# A nanobody against the tellurite resistance protein TerB

The starting design was a 115-residue nanobody set against a mostly helical surface of TerB, a tellurite resistance protein from Alphaproteobacteria.

Target sequence, possibly a single domain: MHPHHLALIYTMVLMSAADSEMSDAELATLGKIVRTWPVFRDFDREHLTEAAQDCAGLLQAEEGLETTVQRIDQDLPERLHETAYALACEIAAADGSAGLEEMRLLEILRDRLRIPRLSAAAIEHATRVRHLTA

Starting nanobody: QVQLVESGGGLVQAGGSLRLSCAASGFTISDSLSAWYRQAPGKEREWVAAIASELFGPKYADSVKGRFTISRDNAKNTVYLQMNSLKPEDTAVYYCYVYKGREYWGQGTQVTVSA

Predicted structure:
């Protein structure tokens, strides 16, 4: 499994299950993204569930948030930092009950992955408009 | 030095309005997560409203939804809370909150709503 695939899965798990275990619905959402986003084109999907559960376990440990974010930064090439941020925004936008903690996690990711302010705003705007309904 | 300074609190009759301001110095708020909390005597501090990036739009606690509006003026580096249709149960110290690498809190401003 390529390190960048694991880092991106950790990013999605962070947004989905900050304080709880992964549900079957959340795993299905991750599965859809892994099937459709080009960055996962050569990812072996047989490993998705194990990777997601390992990350959820890491988040439950003491200092789990900090450890998880550090691994994302270490294992993700800089050219994919904005892709990781886009994935985080997509997960947050899909959750109709998104709240203060998801807003805070996006701030942490933006800061730690050194996402330029204009790039972050463009990604957020595009995500918002993609989720509009008539 | 990072500093958040709240203003605009005071005494108002029920049904009235107040506008709270939170001016930041030492950093730029921009799209950073900003929020208002409040604490009534003998109660825990509770979240009231939040604004961050364009992604979510403003969010509100159920108890204030439809009556309070959070907004931001980036040119003035200031976050606002417009409070309308005030009730006695809105009486509290209101605190400004900004997250930018760490948590920043203001000193608080008293809002008192008389019957």
């Amino acid at each position: 499994m390529h390190p960048h695939h694991l880092a991106l899965i950790y990013t999605m798990v962070l947004m989905s299950a900050a304080d709880s275990e992964m549900s079957d619905a959340e795993l299905a959402t991750l599965g859809k993204i892994v099937r459709t986003w080009p960055v996962f084109r050569d990812f072996d999907r047989e490993h998705l569930t194990e990777a997601a559960q390992d990350c959820a376990g890491l988040l439950q440990a003491e200092e789990g948030l900090e450890t998880t974010v550090q691994r994302i930064d270490q294992d993700l090439p800089e050219r994919l930092h904005e892709t990781a941020y886009a994935l985080a925004c997509e997960i947050a936008a899909a959750d109709g009950s998104a709240g203060l903690e998801e807003m805070r996690l996006l701030e942490i990711l933006r800061d730690r992955l050194r996402i330029p302010r204009l790039s972050a705003a463009a990604i957020e705007h595009a995500t918002r408009v993609r989720h509009l309904t008539a | 030095q990072v500093q958040l300074v709240e203003s605009g609190g005071g005494l108002v009759q029920a049904g009235g309005s107040l506008r709270l301001s939170c001016a930041a110095s030492g950093f730029t708020i921009s799209d950073s997560l900003s929020a208002w909390y409040r604490q009534a005597p003998g109660k825990e501090r509770e979240w009231v409203a939040a604004i961050a990036s364009e992604l979510f739009g403003p969010k509100y606690a159920d108890s204030v939804k439809g009556r309070f509006t959070i907004s931001r003026d980036n040119a003035k580096n200031t976050v606002y809370l417009q409070m309308n249709s005030l009730k006695p149960e809105d009486t509290a110290v209101y605190y400004c909150y900004v997250y930018k690498g760490r948590e920043y809190w203001g000193q608080g401003t008293q809002v008192t709503v008389s019957a």

Structures and binding outcomes here were all predicted, and none was tested by experiment. Residues are numbered sequentially along each chain, not by an antibody scheme.

The nanobody's first binding loop, CDR1, reached target Glu107, Arg110 and Arg117. CDR2 stretched from target Met103 to Arg128, CDR3 lay against target Arg104 and Ile108, and framework Tyr37 and Trp47 rested on target Leu100. Each new design was built on the best design so far and compared with it.

## 1. Thr28Glu + Leu33Asp + Tyr99Asp

In CDR1, Thr28 had no steady contact, while Leu33 lay against target Leu100, Met103, Arg104 and Glu107. Tyr99 of CDR3 touched target Arg104, Glu107 and Ile108.

Computed binding fell sharply, and no reliable placement emerged. The aspartates probably removed nonpolar surface while bringing negative charge close to target Glu107. The starting design stayed.

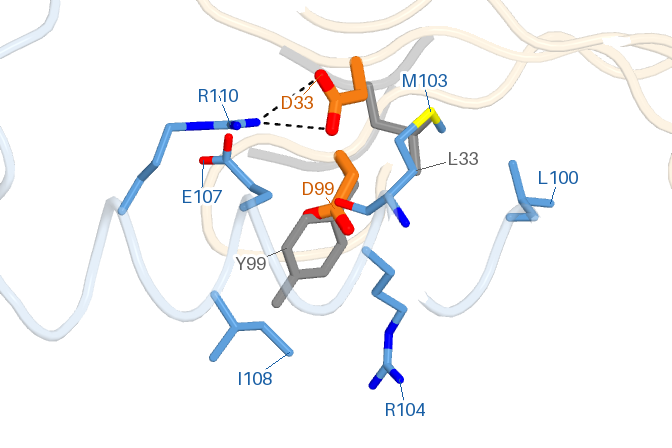
Leu33Asp and Tyr99Asp near target Met103, Arg104, Glu107 and Ile108, with old side chains gray, new ones orange and target residues blue. Dashes in these pictures mark polar contacts in a single prediction; the text counts only contacts that most of the models share.

## 2. Ser53Asn + Phe56Leu

Both substitutions were in CDR2, where Ser53 touched target Glu124 and Phe56 sat among target Ala92, Ala98, Met103 and Leu106.

This design was more likely to bind, by the model, and became the best design so far. Asn53 still touched target Glu124, Leu56 exchanged target Leu106 for Glu102, and binder Lys59 gained a hydrogen bond to the backbone of target Ala98. A flexible leucine may have suited this largely nonpolar patch better than a ring, though neither substitution was tried alone.

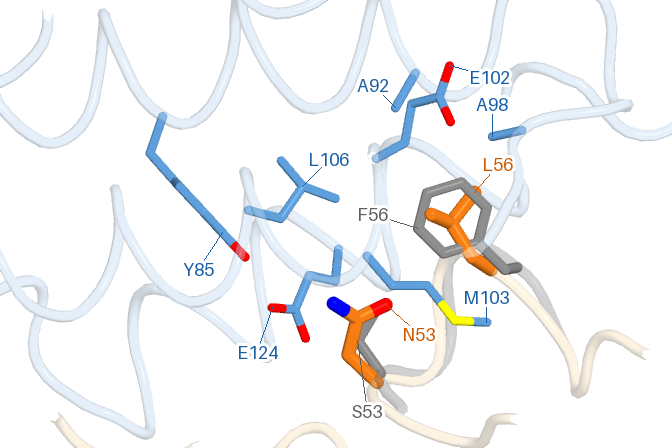
Phe56Leu and Ser53Asn with target Ala92, Ala98, Glu102, Met103, Leu106 and Glu124.

## 3. Asn53Val + Glu54Gln

Asn53 rested on target Glu124. Its CDR2 neighbor Glu54 hydrogen-bonded to target His125 and formed a salt bridge with target Arg128.

The pair was expected to hurt and was dropped. Val53 kept its contact, but Gln54 only grazed target Arg128, and binder Leu55 lost touch with target Glu124. Glutamine resembles glutamate in shape but lacks its charge, so the missing salt bridge was a plausible cause.

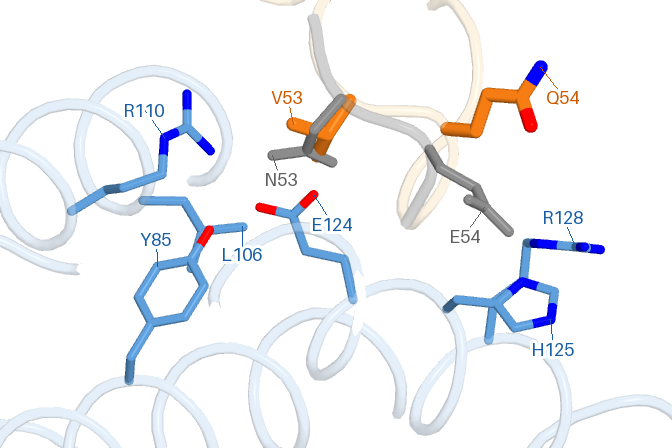
Glu54Gln and Asn53Val beside target Glu124, His125 and Arg128.

## 4. Asn53Tyr + Leu55Ile + Lys59Leu

Along CDR2, Asn53 touched target Glu124, and Leu55 nestled against target Cys89, Glu124, Thr127 and Arg128. Lys59 bonded to the target's Ala98 backbone and touched its Gly99 and Met103.

By the model, binding became far less likely, and the design was discarded without a dependable pose. Tyrosine's bulk, isoleucine's branching near the backbone and the loss of lysine's hydrogen-bonding tip could each have contributed.

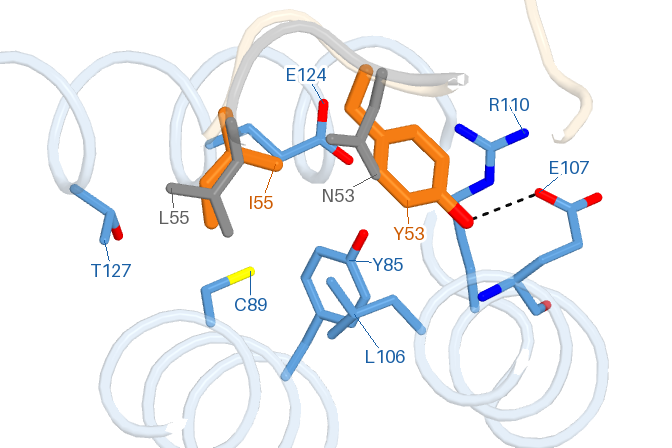
Leu55Ile and Asn53Tyr near target Tyr85, Cys89, Glu124 and Thr127.

## 5. Ser30Leu + Ser32Val + Leu56Ala

In CDR1, Ser30 brushed target Arg117 and Ser32 hydrogen-bonded to target Glu107. Leu56 contacted target Ala92, Ala98, Glu102 and Met103.

Computed binding went down steeply, so none was kept. Ala56 reached only target Met103, Val32 could not replace serine's hydrogen bond, and binder Asp31 lost its salt bridge to target Arg110. These losses apparently outweighed the gains, which included hydrogen bonds from the Leu30 backbone to target Arg117 and from binder Asn53 to target Glu124.

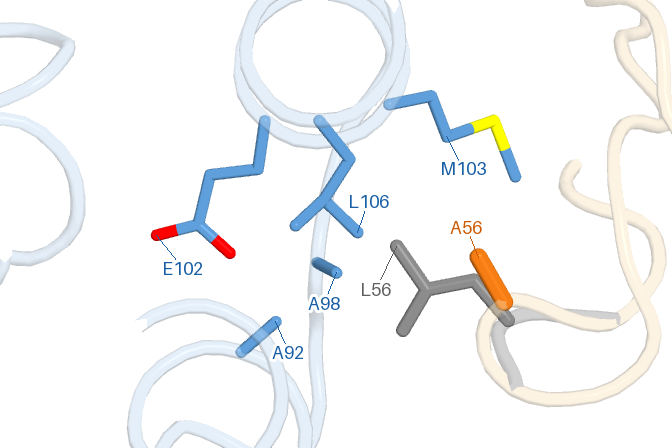
Leu56Ala among target Ala92, Ala98, Glu102, Met103 and Leu106.

## 6. Asp31Asn + Ser32Arg + Ala52Ser

Asp31 of CDR1 paired with target Arg110 but also lay near the like charge of target Glu124. Ser32 bonded to target Glu107, and Ala52 of CDR2 touched target Met103.

Computed binding went up, making this the best design so far. Asn31 hydrogen-bonded to target Glu124 and, through its backbone, to target Arg110. Arg32 lay against target Glu107, though near positive Arg110, and Ser52 kept alanine's contact. Replacing a repulsion with a hydrogen bond may have been worth the lost salt bridge, but the credit belonged to all three substitutions together.

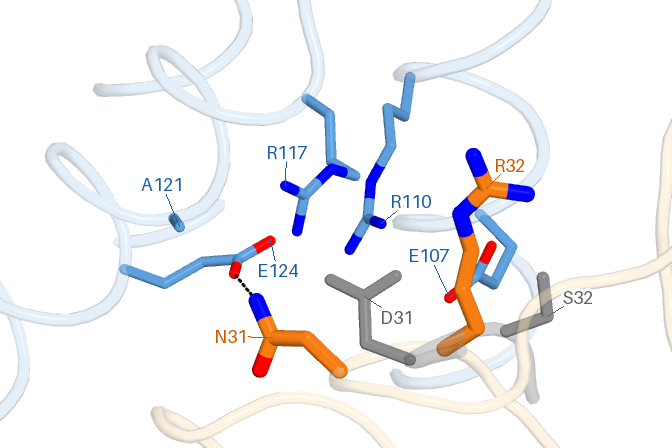
Asp31Asn and Ser32Arg facing target Glu107, Arg110 and Glu124.

## 7. Leu33Ser + Leu56Ala

Leu33 covered target Leu100, Met103, Arg104 and Glu107, while Leu56 met target Ala92, Glu102 and Met103.

Shortening both was expected to hurt badly, and the leucines stayed. The model could not place the nanobody with confidence, probably because the small side chains left too little nonpolar surface around target Met103.

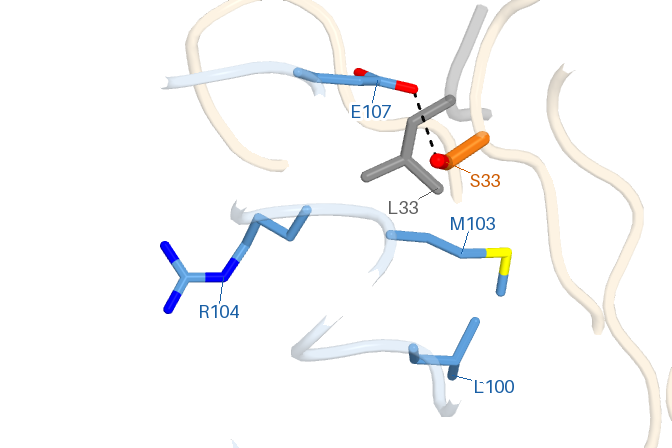
Leu33Ser against target Leu100, Met103, Arg104 and Glu107.

## 8. Leu56Ser + Tyr99Arg + Gly101Met

Leu56 touched target Ala92, Glu102 and Met103. In CDR3, Tyr99 leaned on target Glu107 and Ile108, and the Gly101 backbone bonded to target Asp111.

The model rated this design much less likely to bind, and it was set aside with its pose unresolved. Serine and arginine plausibly packed less well than leucine and tyrosine, and methionine may have crowded a spot where glycine allowed close approach.

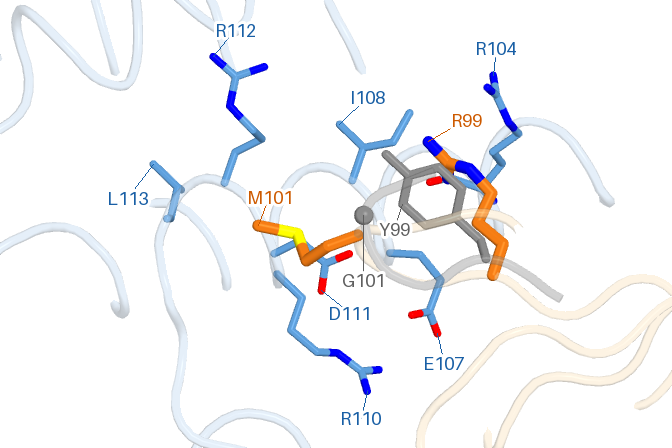
Gly101Met and Tyr99Arg, laid onto the earlier design's pose, near target Glu107, Ile108 and Asp111.

## 9. Ser34Met + Glu54Pro

Ser34 of CDR1 had no stable partner, whereas Glu54 engaged target His125 and Arg128.

Computed binding declined, and both were rejected. Met34 found no partner either, Pro54 kept only faint contact with target Arg128, and binder Asn31 lost its bond to target Glu124. As in design 3, losing the carboxylate at position 54 was a likely cause.

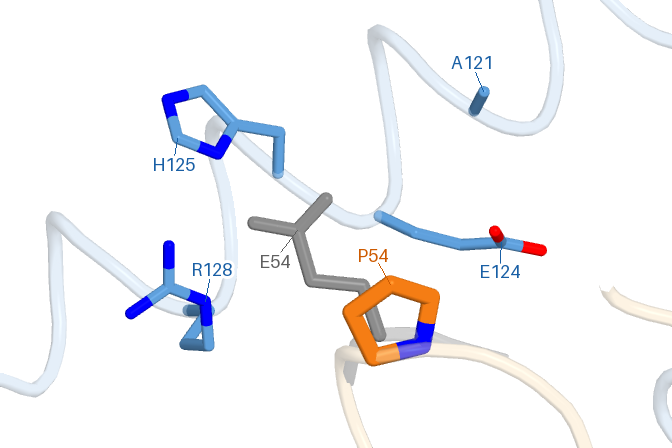
Glu54Pro near target Glu124, His125 and Arg128.

## 10. Asn53Ser + Leu56Phe + Arg102Ser

Two substitutions restored starting residues, replacing Asn53 beside target Glu124 and Leu56 beside target Ala92, Glu102 and Met103. Arg102 of CDR3 had no lasting contact.

The model judged binding less likely, and the design was not carried forward. Ser53 hydrogen-bonded to target Glu124 and Ser102 remained unengaged, but Phe56 touched only target Ala92 and Ala98. Its loss of target Met103 offered one explanation, consistent with design 2.

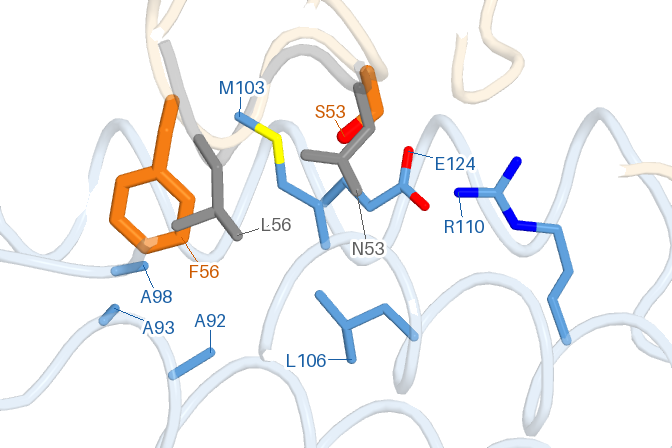
Leu56Phe and Asn53Ser with target Ala92, Ala98, Met103 and Glu124.

## 11. Glu54Asp + Lys59Tyr

Glu54 held target His125 and Arg128, and Lys59 bonded to the target's Ala98 backbone while touching its Gly99 and Met103.

A large drop in computed binding ruled this pair out. Asp54 made only a backbone hydrogen bond to target Arg128, suggesting that the charge needed glutamate's reach. Tyr59 lay on target Ala98 and Gly99 without the hydrogen bond or the Met103 contact. New contacts from binder Ser30 and Leu56 did not compensate.

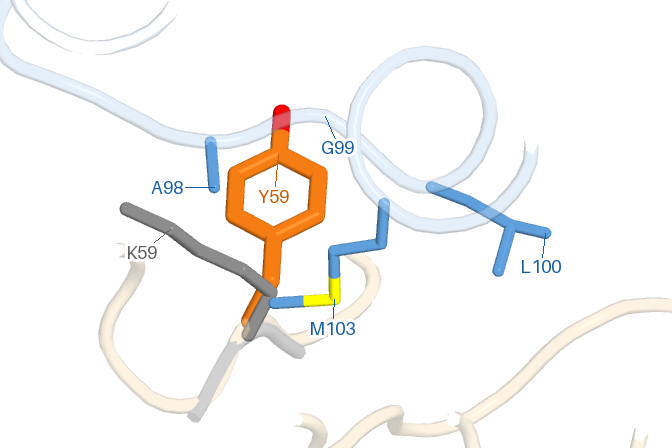
Lys59Tyr beside target Ala98, Gly99, Leu100 and Met103.

## 12. Pro58Thr + Glu103Asp

Pro58 of CDR2 had no steady contact, and Glu103 of CDR3 formed a salt bridge with target Arg104.

These substitutions were expected to help, and gave the new best design so far. Asp103 preserved the salt bridge and Thr58 just reached target Met103. Binder Asn53 gained a hydrogen bond to target Glu124, Arg32 settled against target Arg110, and Leu56 traded target Glu102 for Leu106. The substituted residues' own contacts explained little, so the loops may have seated differently.

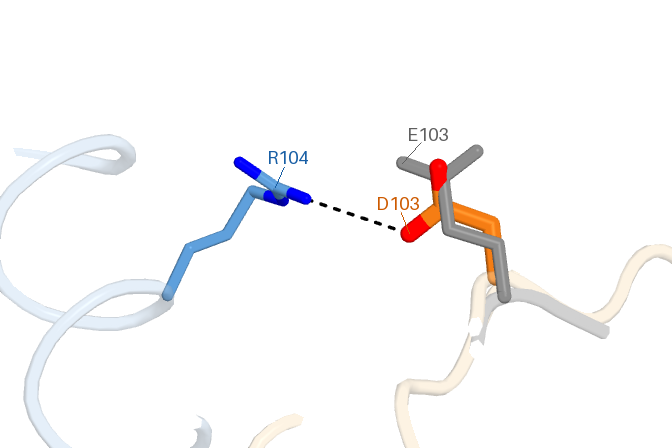
Glu103Asp opposite target Arg104.

## 13. Ala50Ser + Leu56Pro

In CDR2, Ala50 skimmed target Leu100 and Met103, and Leu56 lay against target Met103 and Leu106.

Computed binding plunged, no convincing pose remained, and design 12 stood. Proline lacks leucine's reach and restricts the backbone, which may have disturbed the loop, while serine added polarity beside nonpolar residues.

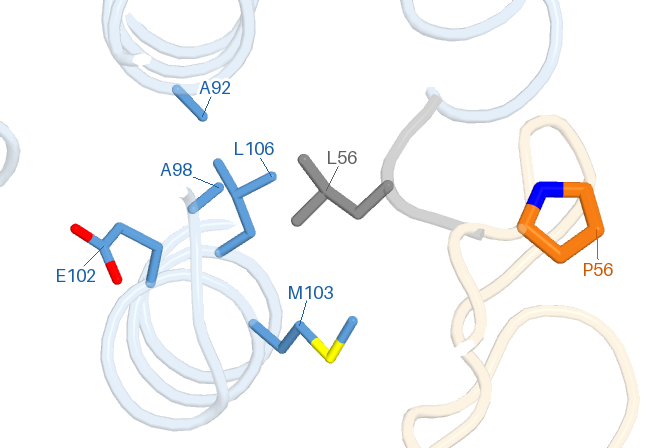
Leu56Pro, laid onto the earlier design's pose, near target Ala92, Met103 and Leu106.

## 14. Asn31Leu + Arg32Asp + Tyr97Asn

Asn31 bonded to target Arg110 and Glu124, Arg32 by now formed salt bridges with target Glu107 and Asp111, and Tyr97 of CDR3 hydrogen-bonded to target Arg104.

The combination was expected to hurt and was not retained. Leu31 and Asp32 engaged target Arg117, the latter through a salt bridge, but Asp32 also sat near negative target Glu107. Asn97 scarcely reached target Arg104, and binder Leu33 and Gly101 lost their backbone bonds. One new ion pair apparently could not replace this polar network.

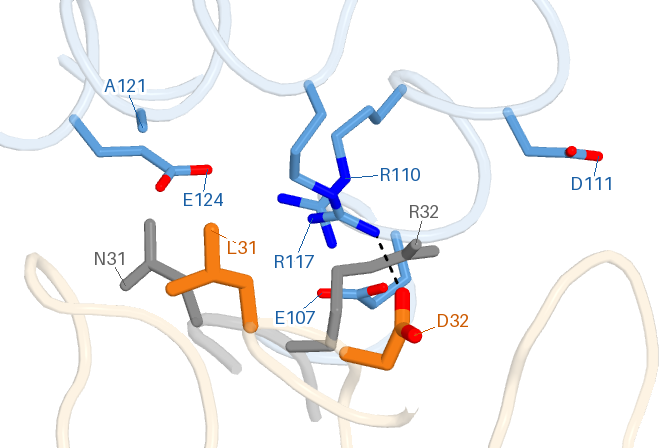
Arg32Asp and Asn31Leu among target Glu107, Arg110, Asp111, Arg117 and Glu124.

## 15. Asn53Arg + Thr58Trp

Asn53 hydrogen-bonded to target Glu124, and Thr58 lightly touched target Met103.

By the model, this design was far less likely to bind, and it was dropped. Arg53 made a salt bridge with target Glu124 but pressed against positive target Arg110, while Trp58 still only brushed target Met103. Binder Asn31 lost its bond to target Glu124, and Arg32 lost target Glu107. The long arginine may have disrupted its neighbors' pairings.

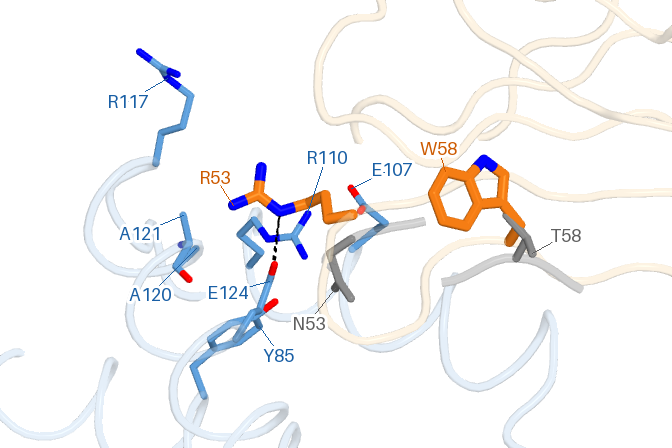
Asn53Arg and Thr58Trp, with target Glu107, Arg110 and Glu124.

## 16. Leu33Gln + Glu54Arg

Leu33 lay on target Met103, Arg104 and Glu107, its backbone bonding to the last. Glu54 paired with target His125 and Arg128.

Computed binding went down heavily, and the design, lacking a credible pose, was rejected. Glutamine made a nonpolar contact polar, and arginine probably turned attraction to target Arg128 into repulsion.

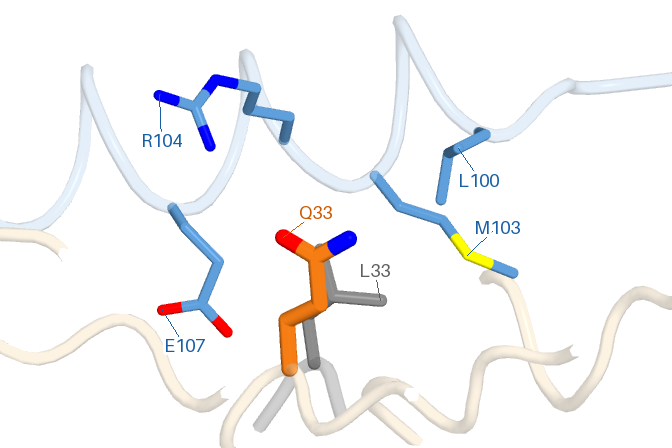
Leu33Gln facing target Leu100, Met103, Arg104 and Glu107.

## What the predictions favored

Design 12 was the best overall, with a confidently modelled interface and computed binding far above the start. It carried Asp31Asn + Ser32Arg + Ala52Ser + Ser53Asn + Phe56Leu + Pro58Thr + Glu103Asp.

Final nanobody: QVQLVESGGGLVQAGGSLRLSCAASGFTISNRLSAWYRQAPGKEREWVAAISNELLGTKYADSVKGRFTISRDNAKNTVYLQMNSLKPEDTAVYYCYVYKGRDYWGQGTQVTVSA

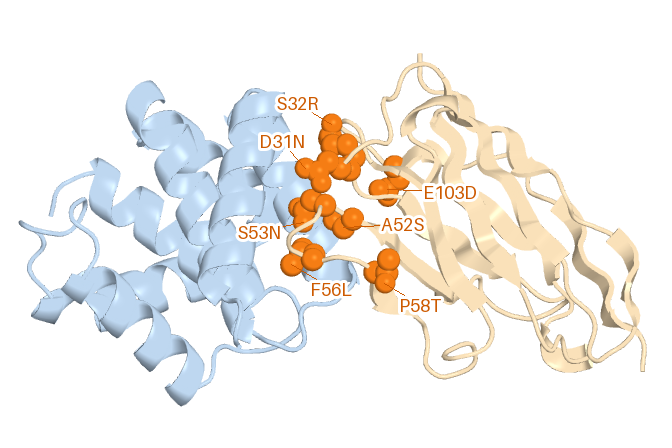
The whole final complex, with the target pale blue, the binder pale orange and side chains that differ from the start as orange spheres.

Because substitutions always came in groups, preferences at single positions remained inferences. The predictions favored a nonpolar center, with binder Leu33 and Leu56 around target Met103, Leu55 against target Cys89 and Thr127, Trp47 on target Leu100, and Tyr99 on target Ile108.

Around that center, they favored polar groups of suitable charge and length. Binder Glu54 reached target His125 and Arg128, and every design replacing it lowered computed binding. Neutral Asn31 and Asn53 bonded to target Glu124, Arg32 paired with target Glu107 and Asp111, and Lys59 bonded to the target's Ala98 backbone. In CDR3, Tyr97 and Asp103 held target Arg104, while the Gly101 backbone met target Asp111.

The predictions argued against small or polar residues at binder positions 33 and 56, negative charge at 32 or 99, bulk at 53, and any shortening, neutralizing or charge reversal of Glu54. On this surface of closely mixed charges, they favored keeping the hydrogen-bond network intact over adding a salt bridge next to a like charge.